# Nanobody mutations at the surface of a Rieske protein

The target is a Rieske (2Fe-2S) protein from an Omnitrophica bacterium, possibly a single domain of it: MPEYIPVFDVQDLPEEGLKALEVNGRAILIGRVNHQLVAFLDRCPHAAKPLKIGKLRGTELKCAWHGWTFDVLTGKSVPDHPAFRLTQYPVKIEGSKVLIIPPEPPQTSSL

The starting binder is a nanobody (VHH) of 113 residues: QVQLQESGGGLVQPGGSLRLSCAASGTIVSENLMGWYRQAPGKERELVASINSEDIRVYAESVEGRFTISRDNVKNTLYLQMNSLKPEDTAMYYCRDLDTDSWGQGTQVTVSS

The two are predicted to dock like this:
Amino acid sequence: MPEYIPVFDVQDLPEEGLKALEVNGRAILIGRVNHQLVAFLDRCPHAAKPLKIGKLRGTELKCAWHGWTFDVLTGKSVPDHPAFRLTQYPVKIEGSKVLIIPPEPPQTSSL
Amino acid sequence: QVQLQESGGGLVQPGGSLRLSCAASGTIVSENLMGWYRQAPGKERELVASINSEDIRVYAESVEGRFTISRDNVKNTLYLQMNSLKPEDTAMYYCRDLDTDSWGQGTQVTVSS
């Protein structure tokens, strides 16, 4: 059963918005949007490019490459295309700590 | 009583490397969420890297690929290996035990051409 693990202090997150971090070898956008915690892979599921330079308006993040929009609370594209959703990670606060069920580390080649 | 003492800072040229150490007593580095923070003049203190008891590592985007957090459980010491240093890495660097909310005194890193 995957477990929540503490990764940093709640004070290290912005009050509203997203912060780009590397967690367990993966580029993650994490923060608060509409007063809710979110964490997701910093990778547009359509363009395979970073989302961190995109524009967030309300709960909708627009990818800078092809203009696809994603709802960061649900992970769904807008309009919804089920093959193209954000890779989300469970996140919560306990005390002063932010906890996440972390991404798996990048796959390594064993050649 | 928790004590954290940083060392290893100094003056280095851009592109150079430094390894910071944080010797801990009164706490167990391998069991706690540990972190490195930095504060440049006129800026707020910011998280640089953290490591928890399961070796899950977090890095600020600005240092990704250049810095490595690690620890030596026998010596009860936290490390920060800093490679490819840039002038913007110039700051006072602090060790923090996030479980006890304890801070070290800091060690200065200065990167200048």

Residues are numbered sequentially along each chain, without an antibody numbering scheme. All structures and binding effects described here are computed, and none is measured.

The site centers on two stretches of target strand, I5 to D9 and A20 to V23. Around them lie target D12 in a helix, K97 in another strand, and the loop residues N24, K52 and P102. The binder's CDR2 runs alongside target E22 to N24, while CDR1 and CDR3 meet the region of P6 to D9 and K97. Framework residues reach target D12, A20, E22 and K52.

Each trial makes a mutation in the baseline, the best design up to that point, and is judged against it.

## CDR3 and the CDR2 backbone

Trial 1 tests D99Q, which is predicted to be strongly destabilizing for binding. In the starting design, binder D99 in CDR3 forms a salt bridge with target K97. Glutamine is polar but uncharged, and the variant cannot be placed on the target with confidence. Loss of the charge pair is one possible cause, and an altered loop shape is another.

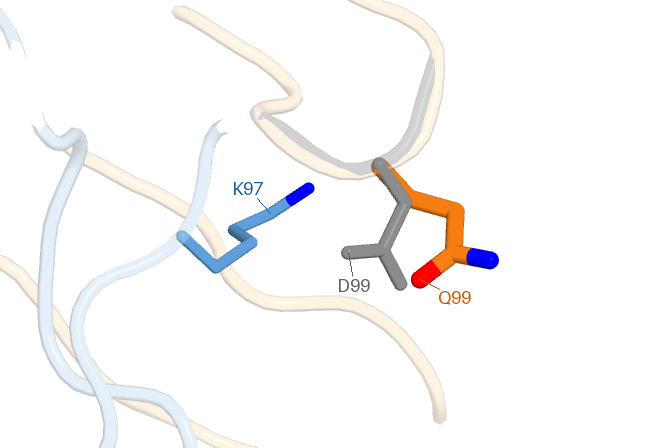
D99Q overlaid on the baseline pose near target K97, with the old side chain in gray, the new one in orange and target residues in blue. Throughout, dashed lines are the polar contacts of just the one model drawn; the description keeps to bonds found in a majority of the models.

In trial 2, once R57I is introduced, the nanobody is expected to become a much weaker binder. Binder R57 in CDR2 makes a backbone-to-backbone hydrogen bond with target N24. Isoleucine could in principle keep that bond, yet no reliable pose emerges. Its branched, nonpolar side chain may sit poorly in this part of the loop, or the positive charge may help near a target rich in acidic residues.

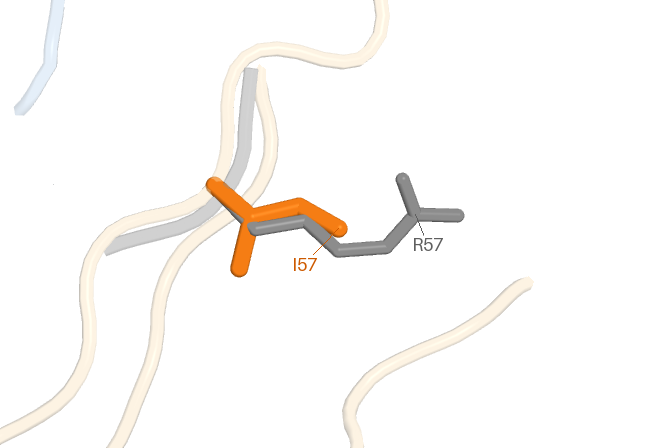
R57I overlaid on the baseline pose, with no target residue close enough to be drawn.

## CDR1, CDR3 and the hydrophobic patch

The N32R variant of trial 3 looks, in the prediction, like a far better binder than the baseline. Neither asparagine nor arginine at this CDR1 position holds a steady contact with the target. Elsewhere, binder E61 stops packing against target K52, and binder D99 loses its salt bridge to target K97. The contacts therefore do not explain the gain, which might come from the added positive charge or from an effect on the loop. N32R is carried forward.

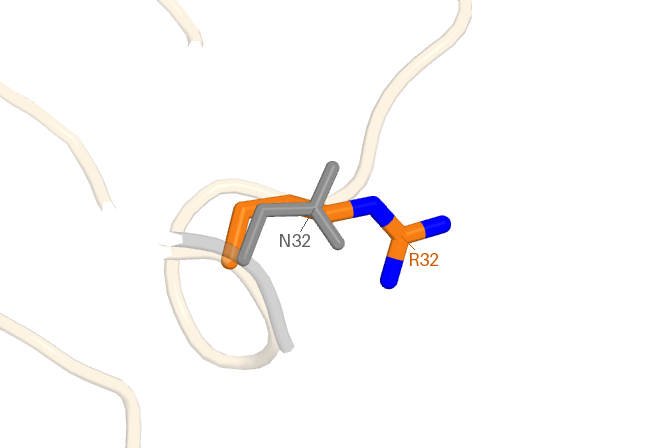
Close-up of N32R, with no target residue near enough to appear.

Trial 4 applies D99Q to this new baseline, and the mutant should bind much less avidly. Binder D99 now only grazes target K97, but its replacement still leaves the binding mode uncertain. This suggests that the aspartate contributes something beyond a salt bridge.

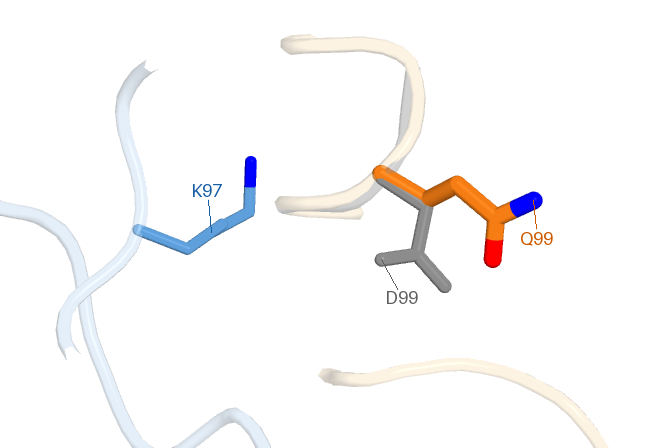
D99Q superimposed on the baseline pose, with target K97.

Following V58E in trial 5, the nanobody is predicted to bind far more weakly. Binder V58 in CDR2 rests against target V7, F8, L21 and V23, a hydrophobic patch spanning both stretches of strand. The glutamate variant has no dependable pose, plausibly because a carboxylate here would give up water without gaining a partner, and would lie near the like charge of target E22.

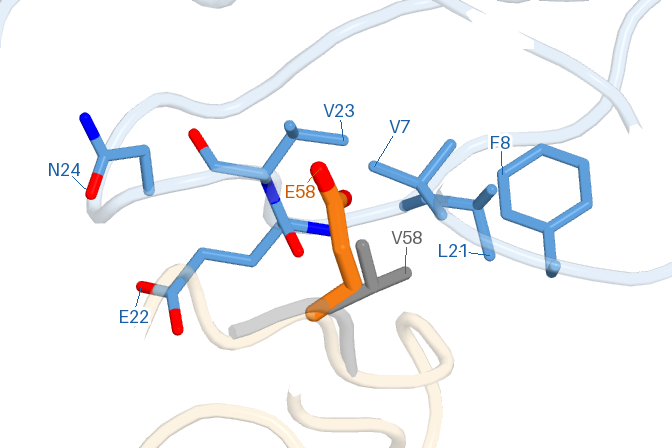
V58E overlaid on the baseline pose, with target V7, F8 and L21 to N24.

Trial 6 introduces L33N, and the computed effect on binding is strongly unfavorable. Binder L33 in CDR1 packs against target P6, V7 and K97. Asparagine has a similar branching pattern but ends in a polar amide, which probably covers the proline and valine poorly. The model finds no convincing placement for this variant.

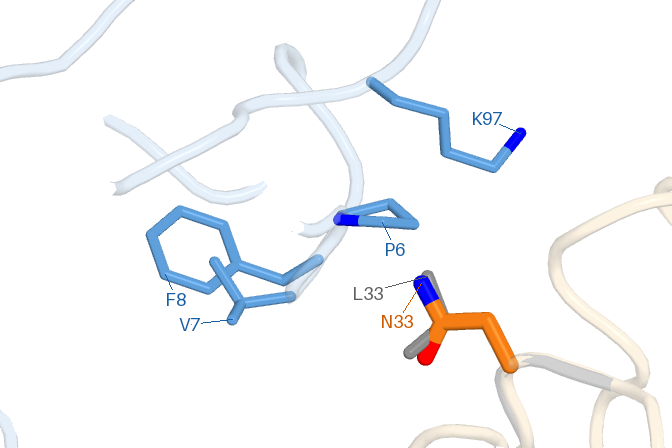
L33N overlaid on the baseline pose, with target P6, V7, F8 and K97.

With D101N, in trial 7, the nanobody becomes a tighter binder by prediction. This CDR3 position has no persistent target contact before or after the mutation, so direct interactions do not account for the result. Like N32R, it makes the binder's net charge more positive, which may suit the acidic site. The baseline is now N32R+D101N.

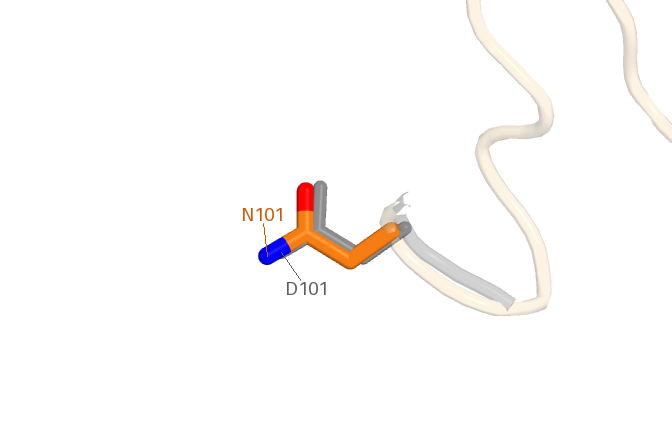
Close-up of D101N, with no target residue within drawing range.

In trial 8, D99Q on this background looks like a much worse binder in the model. The baseline has regained the salt bridge between binder D99 and target K97, and with glutamine the pose is again unresolved. Given the contrast with D101N, removing negative charge appears to help only at certain positions.

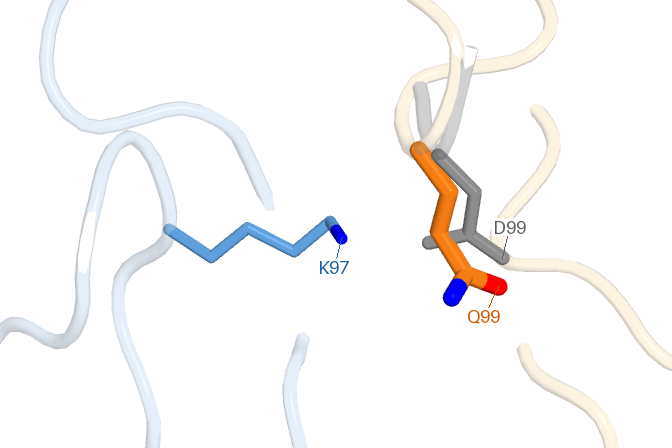
D99Q laid onto the baseline pose, beside target K97.

The L33Q mutant of trial 9 should bind far less avidly than the baseline. Glutamine reaches farther than asparagine, but it too puts an amide where the binder's leucine meets target P6, V7 and K97. No trustworthy pose results, so extra length does not seem to make up for polarity.

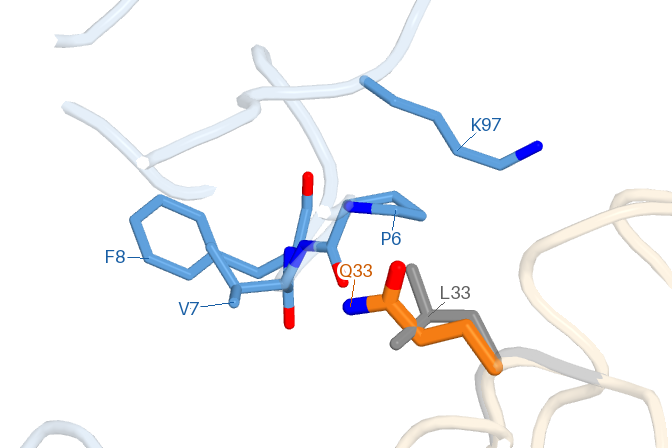
L33Q superimposed on the baseline pose, with target P6, V7, F8 and K97.

After L33F in trial 10, modelled binding is much weaker. Phenylalanine retains the hydrophobic character that leucine presents to target P6, V7 and K97, yet this variant also lacks a well-defined pose. The rigid ring may be too large or the wrong shape. Together, the substitutions suggest that position 33 needs both a nonpolar side chain and a close fit.

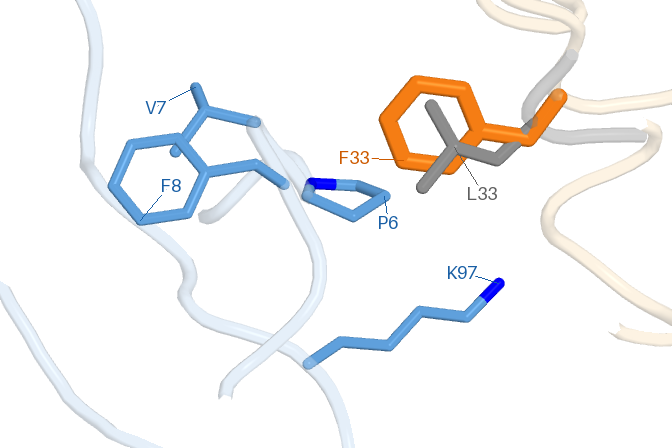
Close-up of L33F with target P6, V7, F8 and K97.

## CDR2 and the neighboring CDR3 contacts

Trial 11 tests Y59Q, which is computed to destabilize the complex greatly. Binder Y59 in CDR2 packs against target E22 and shares a backbone-to-backbone hydrogen bond with it. Glutamine keeps both interactions and adds a further hydrogen bond to E22, so the contacts alone do not explain the loss. An exposed hydrogen bond competes with water and may be poor compensation for the larger tyrosine side chain.

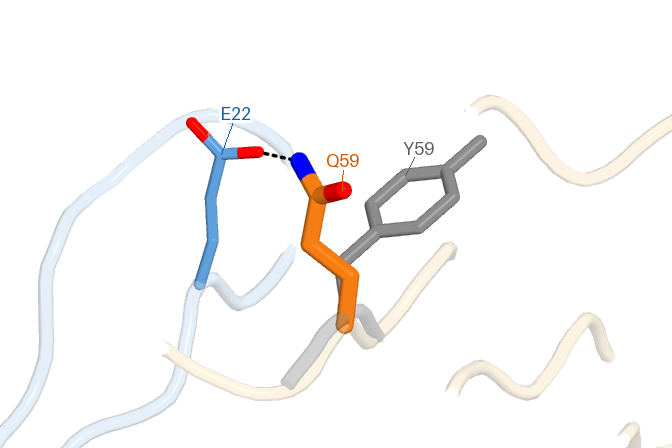
Close-up of Y59Q with target E22.

Once E54K is made in trial 12, the predicted binding is tighter. Both glutamate and lysine at this CDR2 position only brush target I5, and no salt bridge appears. In the starting design, binder E54 lies near the like charge of target E3, so reversing the charge may improve electrostatics at a distance. E54K joins N32R+D101N in the baseline.

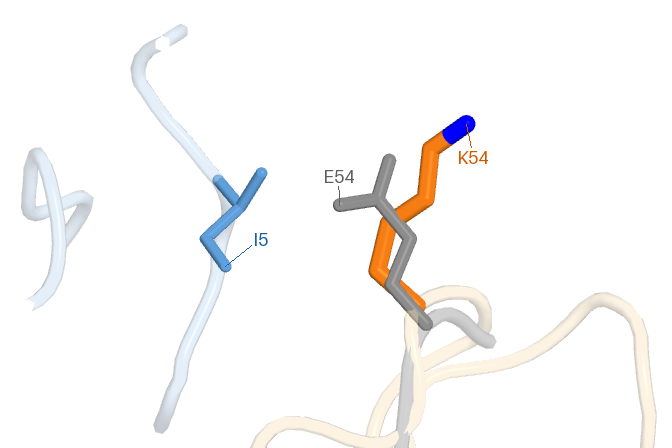
Close-up of E54K with target I5.

The V58A variant of trial 13 looks far worse than the baseline in computed binding. Where the binder's valine packs on target V7, F8, L21 and V23, alanine makes only glancing contact with E22 and V23. Binder L33 also loses its packing on target K97, and binder L98 loses a backbone hydrogen bond to the same residue. Underfilling the patch appears to loosen other parts of the interface too.

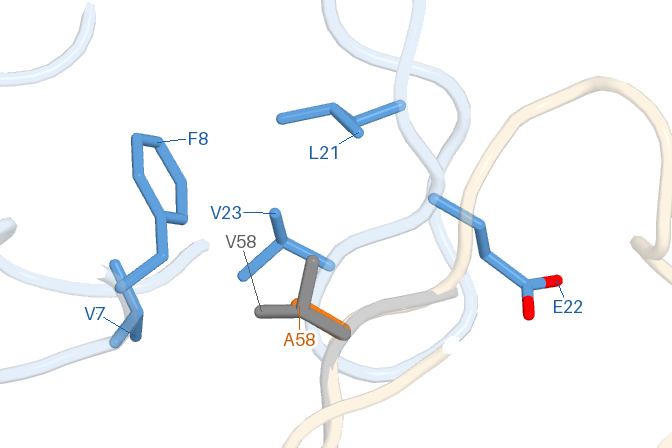
Close-up of V58A with target V7, F8, L21, E22 and V23.

In trial 14, the L98K mutant is expected to bind much less avidly. Binder L98 in CDR3 packs against target F8 and D9 and makes the backbone hydrogen bond to target K97. Lysine preserves that bond and gains a salt bridge with target D12, but gives up the packing. Nonpolar cover over F8 is apparently worth more than the new charge pair, even beside acidic residues.

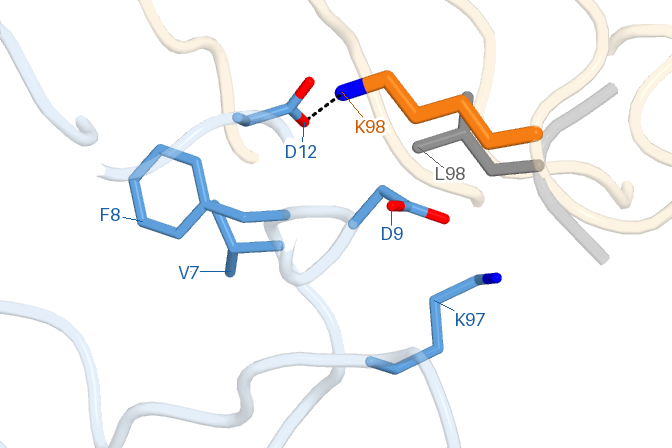
Close-up of L98K with target V7, F8, D9, D12 and K97.

Following V58I in trial 15, the modelled binder holds the target far more weakly. Isoleucine is just a methylene group larger than valine and still packs on target V7, L21 and V23, but the contact with F8 disappears. The extra bulk may keep it from seating fully. With the alanine and glutamate results, this points to a patch that selects for size as well as hydrophobicity.

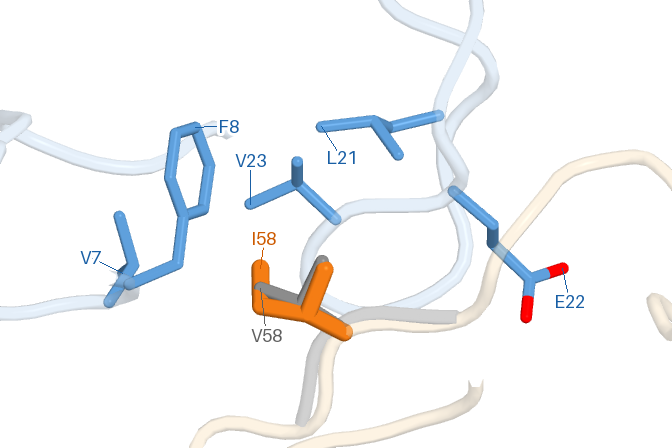
Close-up of V58I with target V7, F8, L21, E22 and V23.

Trial 16 introduces Y59R, which is predicted to be roughly neutral for binding. Arginine keeps the tyrosine's backbone hydrogen bond and packing with target E22 and adds a salt bridge to it, while binder E64 ceases to pack on E22. The charge pair, or the large side chain with its flat tip, may make up for the missing ring in a way glutamine cannot. The baseline keeps Y59.

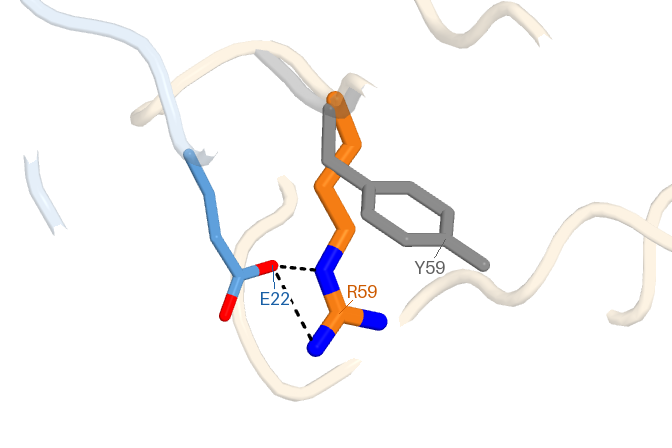
Close-up of Y59R with target E22.

With R57K in trial 17, the nanobody is expected to be neither appreciably tighter nor weaker. The backbone hydrogen bond to target N24 persists. Unlike isoleucine, lysine shares arginine's positive charge and long, flexible chain, and either property could explain why it is tolerated. The baseline keeps R57.

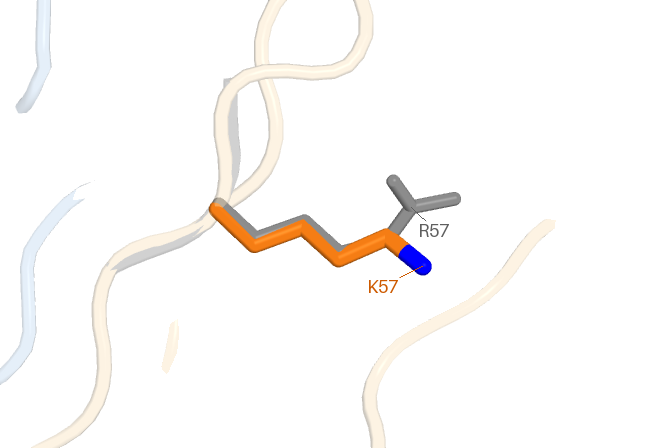
Close-up of R57K, with no target residue close enough to be shown.

## The interface as a whole

The best design overall is N32R+E54K+D101N: QVQLQESGGGLVQPGGSLRLSCAASGTIVSERLMGWYRQAPGKERELVASINSKDIRVYAESVEGRFTISRDNVKNTLYLQMNSLKPEDTAMYYCRDLDTNSWGQGTQVTVSS

It is predicted to bind far better than the starting nanobody, and its interface is modelled with confidence.

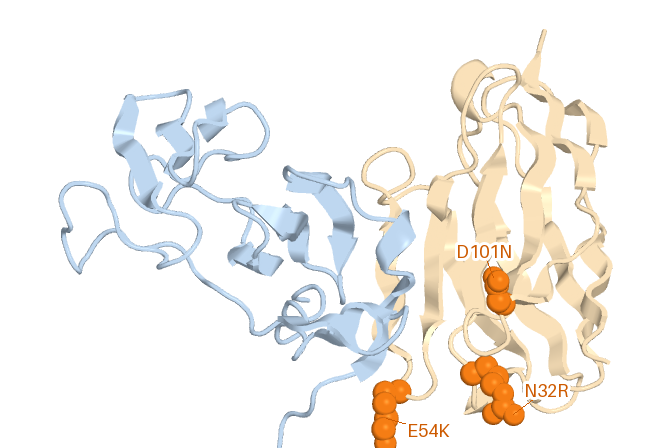
The whole final complex, with the target in pale blue, the binder in pale orange and the side chains that differ from the start as orange spheres.

The predictions favor closely fitted aliphatic side chains on the target's hydrophobic surface. These are binder V58 on target V7, F8, L21 and V23, binder L33 on target P6, V7 and K97, and binder L98 on target F8 and D9. Beside them, binder positions 57 and 59 pair through their backbones with target N24 and E22. Arginine or lysine suits 57, and tyrosine or arginine suits 59. Aspartate is preferred to glutamine at binder position 99, although its salt bridge comes and goes and is absent from the final model.

Other contacts persist but are untested by mutation. Binder L47 packs on target F8 and D12, and binder I56 on target I5, N24 and P102. Binder S50 and N52 hydrogen-bond to the target backbone at V7 and P6, and binder Y37 to target D12. Binder R96 and E61 form salt bridges with target D9 and K52, respectively.

The predicted gains all come from making the binder more positive at positions with little or no target contact, namely 32, 54 and 101. This fits a general attraction to an acidic site, though the mechanism is an inference. The predictions disfavor polar or charged replacements in the hydrophobic core, changes of size at 33 or 58, and giving up nonpolar packing for a new salt bridge.